An isoleucine sits on a loop near the start of the target, a carboxymuconolactone decarboxylase family protein from Amycolatopsis, just ahead of a pair of prolines. An 83-residue minibinder is modelled against this loop and the helices around it. All structures and binding effects described here come from computation, and none has been observed experimentally.

Target sequence: MTTSNRLEHYQQSLGNIPPAISTMFAMDEGFANDYTDIRERIYTQHVDGLPLAMKELLLVMFDLAVSNAGGAINHLRAAKRAGLTAEQLRESLQIAFLVLGVSGWGKVGYKLWAAWENDFKEEGTSTNGHHAS

Starting binder sequence: SEEKVPVQELMGGDEIDTGDLAFNSVYSAFVKLSVKKNGGKVDLLISLDEFKEAVEAAKEKYKDDKSKVEAIEKFKKKVLARR

Predicted structure:
């Protein structure tokens, strides 16, 4: 399987190839291929498994928990494309607030709601794309 | 123009929102170009000519979306102005 084909997984799932992923391929192609194998297995849909929107939402929440706003926004955009609703996002952010408090909201949570409300249109500064979990 | 530097040095990171569409589109286009030119391997050194080529590839991908093309052009100008 070619590196171009492996990178297409990220283009399709995230809409872009994050610098963290391209750096992984440049650093150690074998490790990046192993990581991509795991990622592709997780993204495979199974009967009675998590719908794609829910897989992406889980990735949003884990990125939120480690304060990775760029990764969280990337996965949220993918979740919306996969059918996540505004109600589902609101409940998820409230669950995150229950556990992480206003600090989690202040670091990442409010940015996720703002990006959703603006339909992920870029408005200038602030968020760096760090990791694609 | 044949001189290569790390892609993050050319395209920036601290003065350009690396989470925005324009950066991500051009960066992704460059990574794809790099793989094609380097025998299937990712190489994150970039020349000015490769940057311009990546910009054109990104604009072609979004050619039917005027606002995205304009954002990509604005990003190109920001990068070139920093040099």
């Amino acid at each position: 399987m070619t590196t171009s084909n492996r990178l297409e997984h990220y283009q399709q799932s995230l809409g872009n190839i994050p610098p963290a992923i391209s750096t992984m391929f440049a650093m150690d192609e074998g490790f990046a291929n192993d990581y991509t194998d795991i990622r592709e297995r997780i993204y495979t849909q199974h009967v009675d498994g998590l719908p794609l929107a829910m897989k992406e939402l889980l990735l949003v929440m884990f990125d939120l928990a480690v304060s990775n706003a760029g990764g969280a926004i990337n996965h949220l955009r993918a979740a919306k494309r996969a059918g996540l609703t505004a109600e589902q996002l609101r409940e998820s952010l409230q669950i995150a607030f229950l556990v992480l408090g206003v600090s989690g909201w202040g670091k990442v949570g409010y940015k996720l709601w703002a990006a959703w409300e603006n339909d992920f249109k870029e408005e200038g500064t602030s968020t760096n794309g760090h990791h694609a979990s | 123009s044949e001189e290569k530097v790390p892609v993050q040095e050319l395209m920036g990171g601290d003065e350009i929102d690396t989470g925005d569409l324009a950066f991500n589109s051009v960066y992704s286009a460059f990574v794809k170009l790099s793989v094609k030119k380097n025998g299937g391997k990712v190489d994150l050194l970039i020349s000015l000519d490769e940057f311009k080529e990546a910009v054109e590839a990104a604009k072609e991908k979004y050619k039917d979306d005027k606002s995205k093309v304009e954002a990509i052009e604005k990003f190109k100008k920001k990068v070139l102005a920093r040099r």

At the start, the binder's second helix lays F23, N24, Y27, S28, V31 and K32 along the target's Q11, N16, S22, P19 and that isoleucine, I17. A binder loop carrying G40, K41, V42 and L44 meets the target's T3 and its helix from S22 to E29. Each trial mutates the working design, the best so far, and is compared with it.

Trial 1 makes three mutations in the binder's second helix: F to Y at position 23, Y to H at position 27 and S to P at position 28. Computed binding drops sharply, and the binder cannot be placed reliably. F23 and Y27 both lean on the target's P19, while S28 hydrogen-bonds to the backbone of its I17. Proline lacks that hydroxyl and can distort a helix, but the three effects cannot be separated.

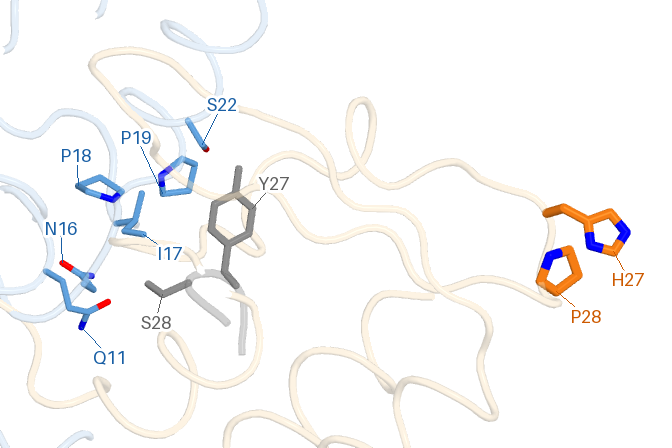
Y to H at position 27 and S to P at position 28 are overlaid on the earlier pose near target I17, P19 and S22, with old side chains gray, new ones orange and target residues blue. Each close-up shows one of several predicted models, with close polar atoms joined by dashes; the text follows the consensus of the predictions, so the two can differ.

Trial 2 changes N to Q at position 24, also in the second helix, and the modelled interaction gets stronger. The asparagine only rests against the target's N16, whereas glutamine adds a hydrogen bond to it, probably thanks to its longer reach. Binder Y27 also settles against target S22. Q24 enters the working design.

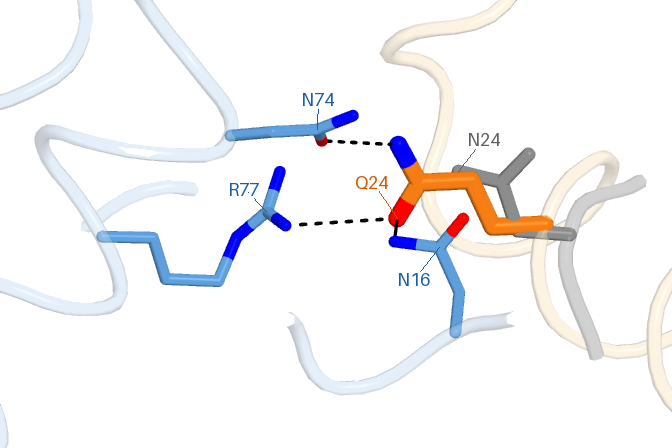
N to Q at position 24 is shown with target N16, N74 and R77.

Trial 3, K to Y at position 32, is predicted to impair binding severely. The lysine hydrogen-bonds to the target's Q11 and lies against both Q11 and I17. Tyrosine yields no dependable placement, perhaps because a rigid ring cannot copy a flexible chain with a polar tip.

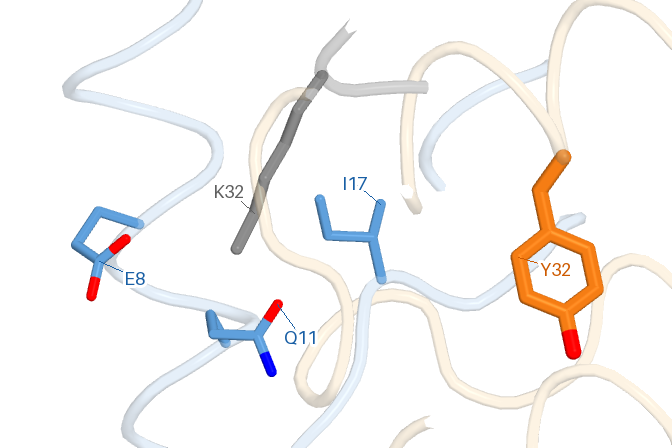
K to Y at position 32 is overlaid on the earlier pose beside target E8, Q11 and I17.

Trial 4 combines F to N at position 23, S to W at position 28 and V to I at position 31. The variant scores far below the working design, and its pose is uncertain. It removes a ring from the target's P19 and enlarges two residues that touch the target's I17. Lost nonpolar contact and crowding are both plausible causes.

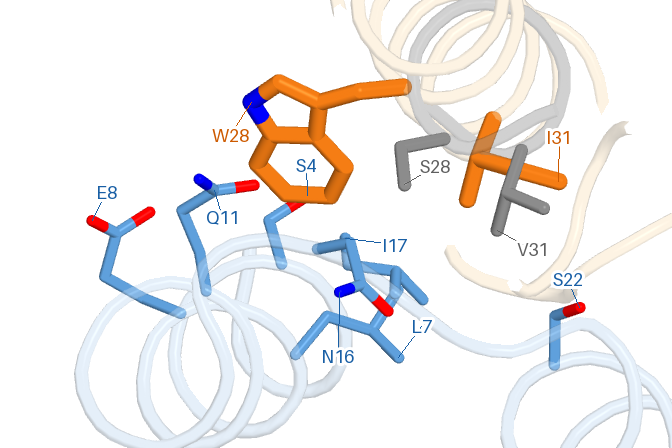
S to W at position 28 and V to I at position 31 are shown near target Q11, I17 and S22.

Trial 5 brings V to A at position 42, K to I at position 61 and K to A at position 78. The modelled interface deteriorates greatly. In the binder's loop, V42 touches target S22, F25 and A26, but alanine reaches only A26. Binder Y27 also loses its snug fit against S22. The lysines, in the third and fourth helices, have little or no target contact, so the smaller loop residue is the likeliest cause, though it is not tested alone.

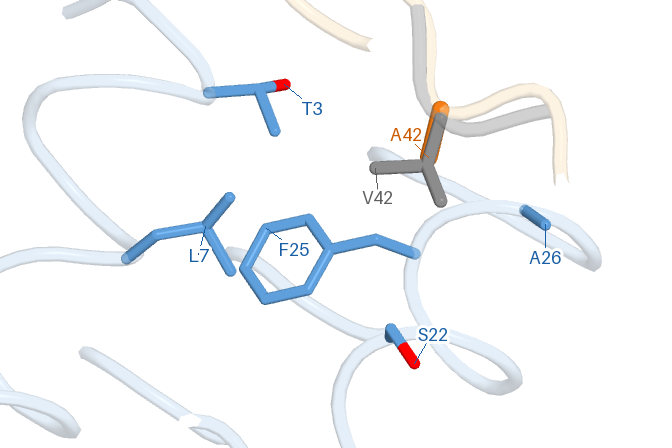
V to A at position 42 is shown with target S22, F25 and A26.

Trial 6 changes D to F at position 17, in the loop before the binder's second helix, and computed binding goes down. The aspartate grazes H131 in the target's tail, and phenylalanine merely brushes N128 and H130. The ring may be left exposed, and binder Y27 again eases away from target S22.

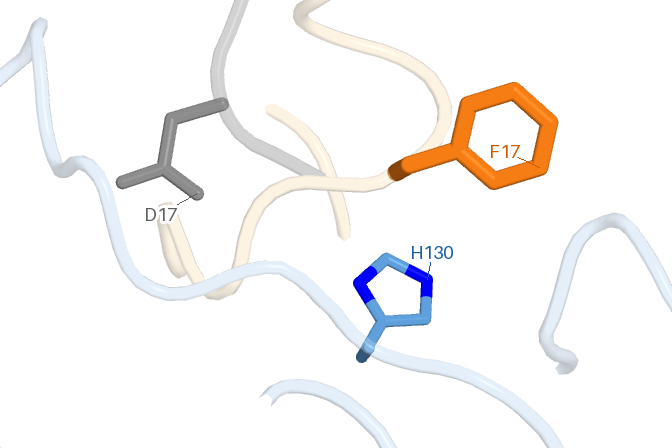
D to F at position 17 is shown near target H130, with the old binder overlaid on the new pose.

With V to W at position 31 in trial 7, the modelled interaction gets much weaker. Valine fits against the target's I17 and S22, while tryptophan leaves the binder without a credible position. The space there probably cannot hold so large a side chain.

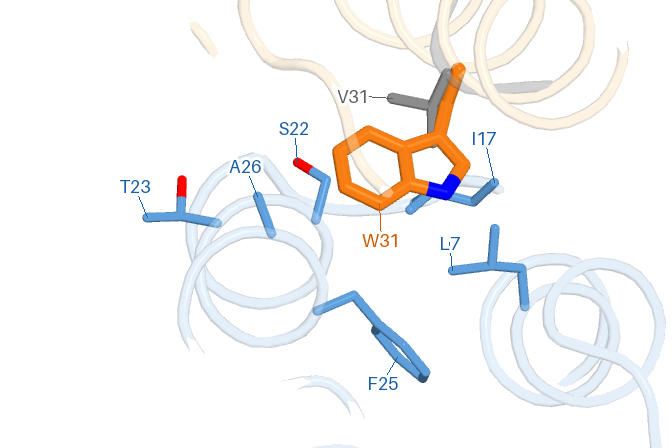
V to W at position 31 is overlaid on the earlier pose among target L7, I17, S22 and F25.

Trial 8, A to L at position 22 in the second helix, scores below the working design. Alanine lightly touches the target's E122, and leucine finds no lasting partner. The binder shifts, taking its D20 away from the like-charged E122. That relief ought to help, so the contacts do not explain the result.

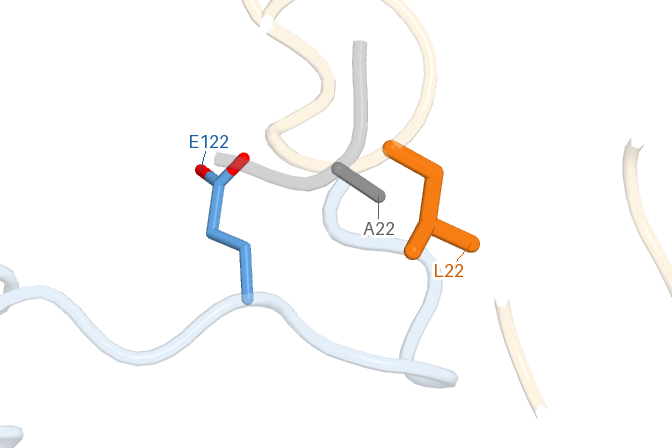
A to L at position 22 is shown with target E122.

Trial 9 changes S to Q at position 28 and is predicted to impair binding heavily, leaving the pose unresolved. Serine sits close against the target's I17 and hydrogen-bonds to its backbone. Glutamine can donate hydrogen bonds too, so size is the likely problem, which also fits the earlier variants with bulkier proline and tryptophan here.

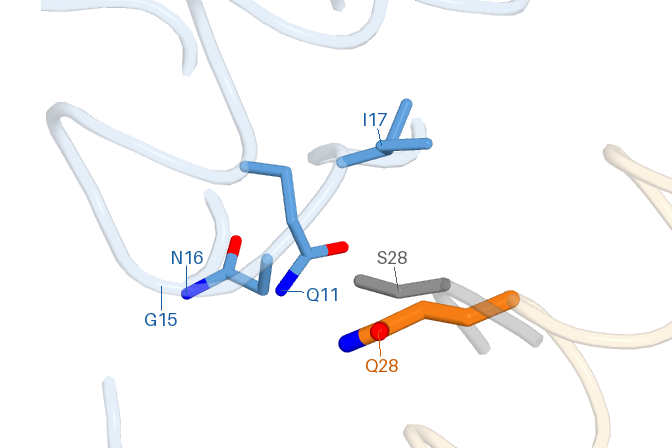
S to Q at position 28 is shown with target Q11, G15, N16 and I17.

Trial 10 changes D to R at position 20, early in the second helix, and computed binding goes up. The aspartate sits near the target's negatively charged E122. Arginine instead lies against target G70 and I73 and hydrogen-bonds to N74 and the G70 backbone, despite nearing the positive R77. Relief of the repulsion with E122 may account for much of the gain. R20 is carried forward.

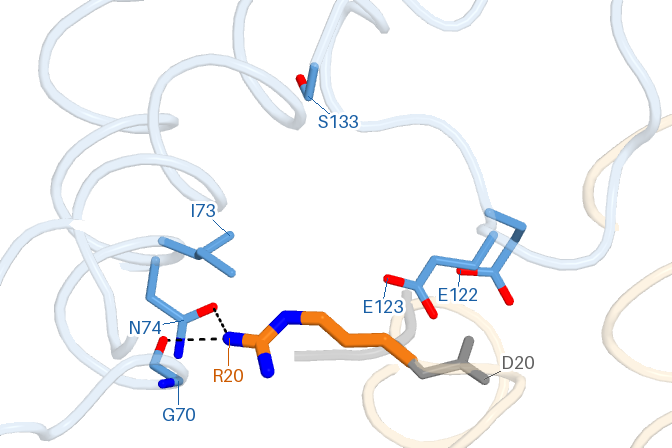
D to R at position 20 is shown with target G70, I73, N74 and E122.

In trial 11, V to I at position 35 in the second helix makes the modelled interaction weaker. Valine rests on the target's T3, whereas isoleucine only skims T3, S4 and L7. Binder Q24 regains a hydrogen bond to target N16 that had lapsed, but binder R20 and K32 loosen from target I73 and Q11, respectively. The added bulk may nudge the helix out of place.

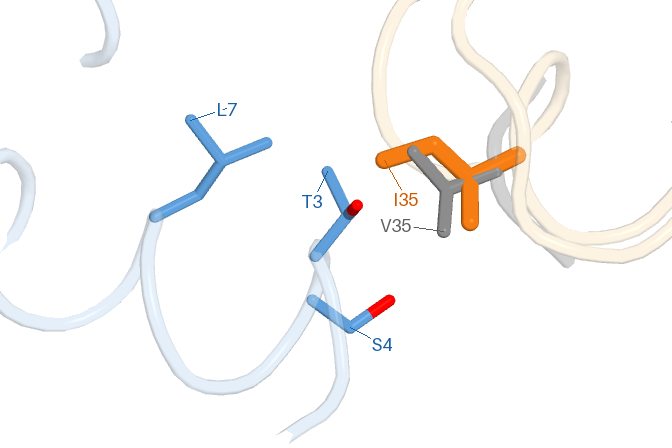
V to I at position 35 is shown with target T3, S4 and L7.

Trial 12, Y to L at position 27, scores far below the working design and gives no trustworthy pose. Tyrosine covers the target's P19 and hydrogen-bonds to its S22. Leucine has neither ring nor hydroxyl, and the earlier histidine has a shorter reach, so this spot may need the whole tyrosine side chain.

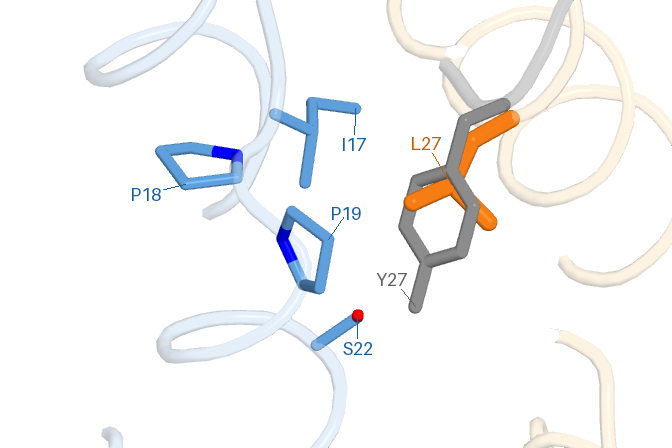
Y to L at position 27 is overlaid on the earlier pose beside target P19 and S22.

Trial 13 changes R to K at position 20, and computed binding is about level. Lysine gives up the arginine's contacts with target G70, I73 and N74 and rests against E122. The pose shifts, and binder A71 leaves E122. This suggests that replacing the acid with a positive residue matters more than arginine's particular hydrogen bonds. The working design keeps R20.

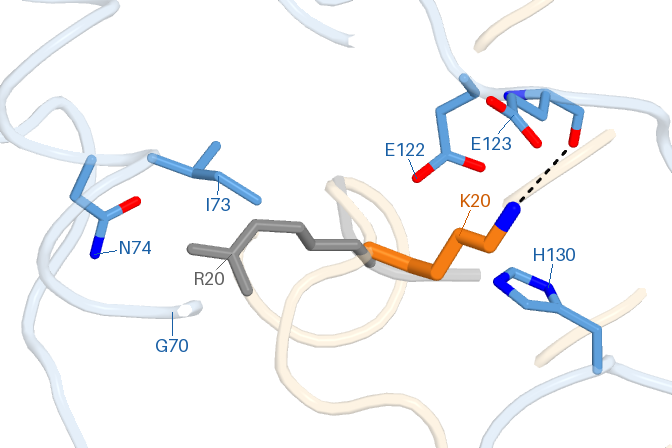
R to K at position 20 is shown with target G70, I73, N74 and E122.

Trial 14 joins V to H at position 35, G to S at position 40 and A to Y at position 71. The modelled interface deteriorates badly, and no clear placement emerges. Binder V35 touches target T3, the backbone of G40 hydrogen-bonds to T3, and A71, in the fourth helix, touches target E122. Each replacement is larger, and any of them could crowd the interface.

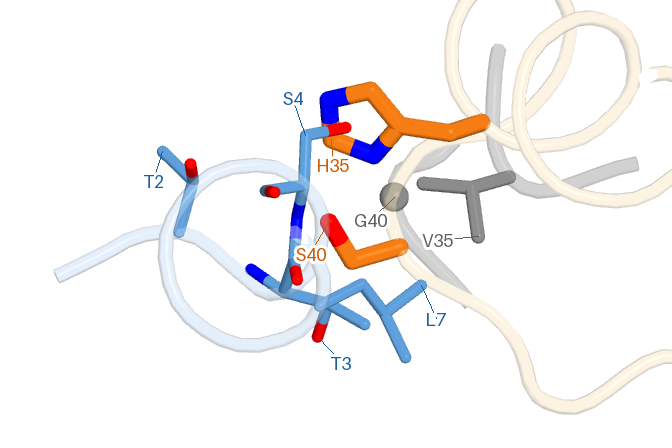
V to H at position 35 and G to S at position 40 are overlaid on the earlier pose near target T3, S4 and L7.

Trial 15 makes T to E at position 18, G to N at position 19 and L to V at position 21, around the start of the second helix. Together they are predicted to improve binding. Binder L21 touches target E122 and bonds to it through the backbone, whereas V21 rests on K121. E18 trades a faint contact with target G124 for equally faint ones with E122, E123 and S126, and N19 loses the glycine's slight touch on E122.

Elsewhere, binder I16 gains contact with target G70, while R20 leaves target I73, and A22 and A71 let go of target E122. This end of the binder seems to reseat itself, but the contacts single out no one cause. All three mutations are kept.

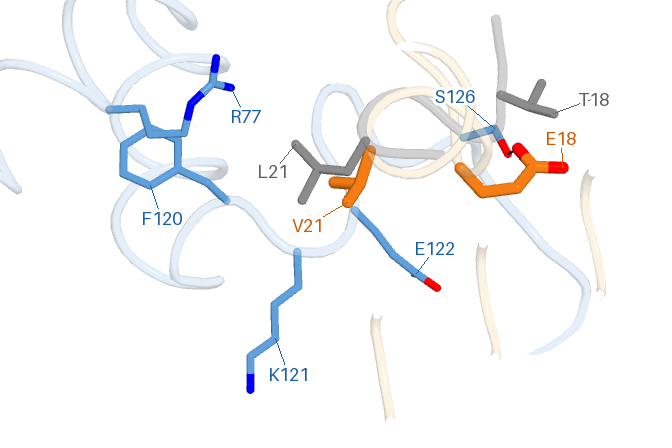
L to V at position 21 and T to E at position 18 are shown with target K121, E122 and S126.

Trial 16 changes G to L at position 40, and computed binding falls steeply, with the pose left in doubt. Glycine lets the binder's loop hydrogen-bond to target T3 through its backbone. A side chain may obstruct that approach or strain the turn, consistent with the earlier variant containing serine here.

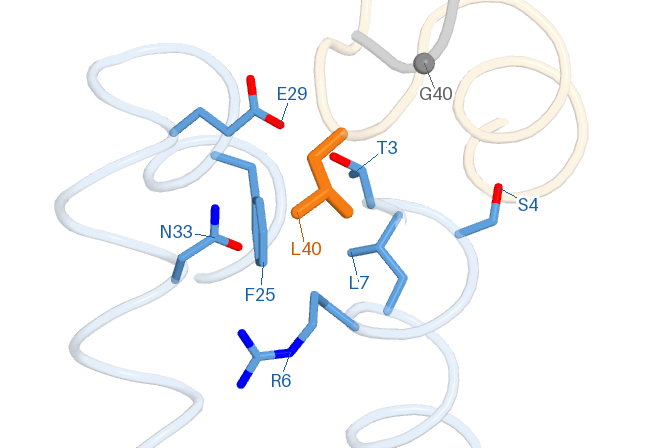
G to L at position 40 is overlaid on the earlier pose near target T3, L7, F25 and E29.

The best design overall is that of trial 15, carrying E18, N19, R20, V21 and Q24. It has a confidently modelled interface and scores far above the start.

Final binder sequence: SEEKVPVQELMGGDEIDENRVAFQSVYSAFVKLSVKKNGGKVDLLISLDEFKEAVEAAKEKYKDDKSKVEAIEKFKKKVLARR

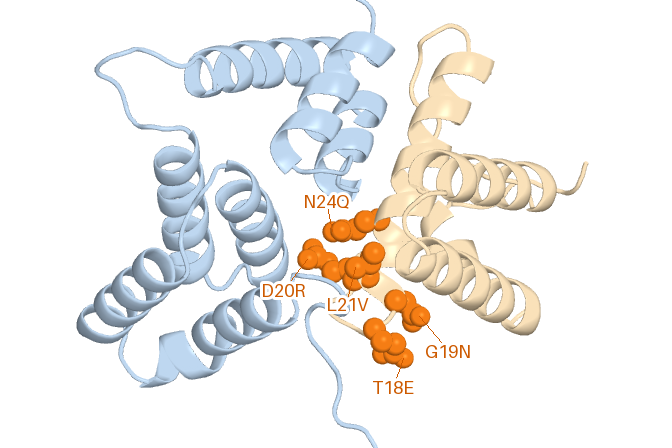
The whole final complex is shown with the target pale blue, the binder pale orange and the side chains that differ from the start as orange spheres.

The predictions favor a binder that fits closely around the target's I17, P19 and S22. That means tyrosine at position 27 for P19 and S22, a small serine at 28 for the I17 backbone, a compact valine at 31, and a flexible lysine at 32 for Q11. Near the target's T3, they favor valine at 35 and glycine at 40. Binder F23 on target P19, V42 and L44 on the target helix around A26, and the salt bridge from K41 to target E29 persist in the final model, though none is tested alone.

The predicted gains lie around the first half of the second helix. Position 24 prefers glutamine, which in the final model touches target N16 and hydrogen-bonds to N74 and R77. Position 20 prefers a positive residue to an acid near target E122, and E18, N19 and V21 are favored as a set. The models argue against extra bulk at binder positions 28, 31, 35 and 40, a ring at 32, loss of the tyrosine at 27, and large hydrophobic residues at 17 and 22, where they find little to touch.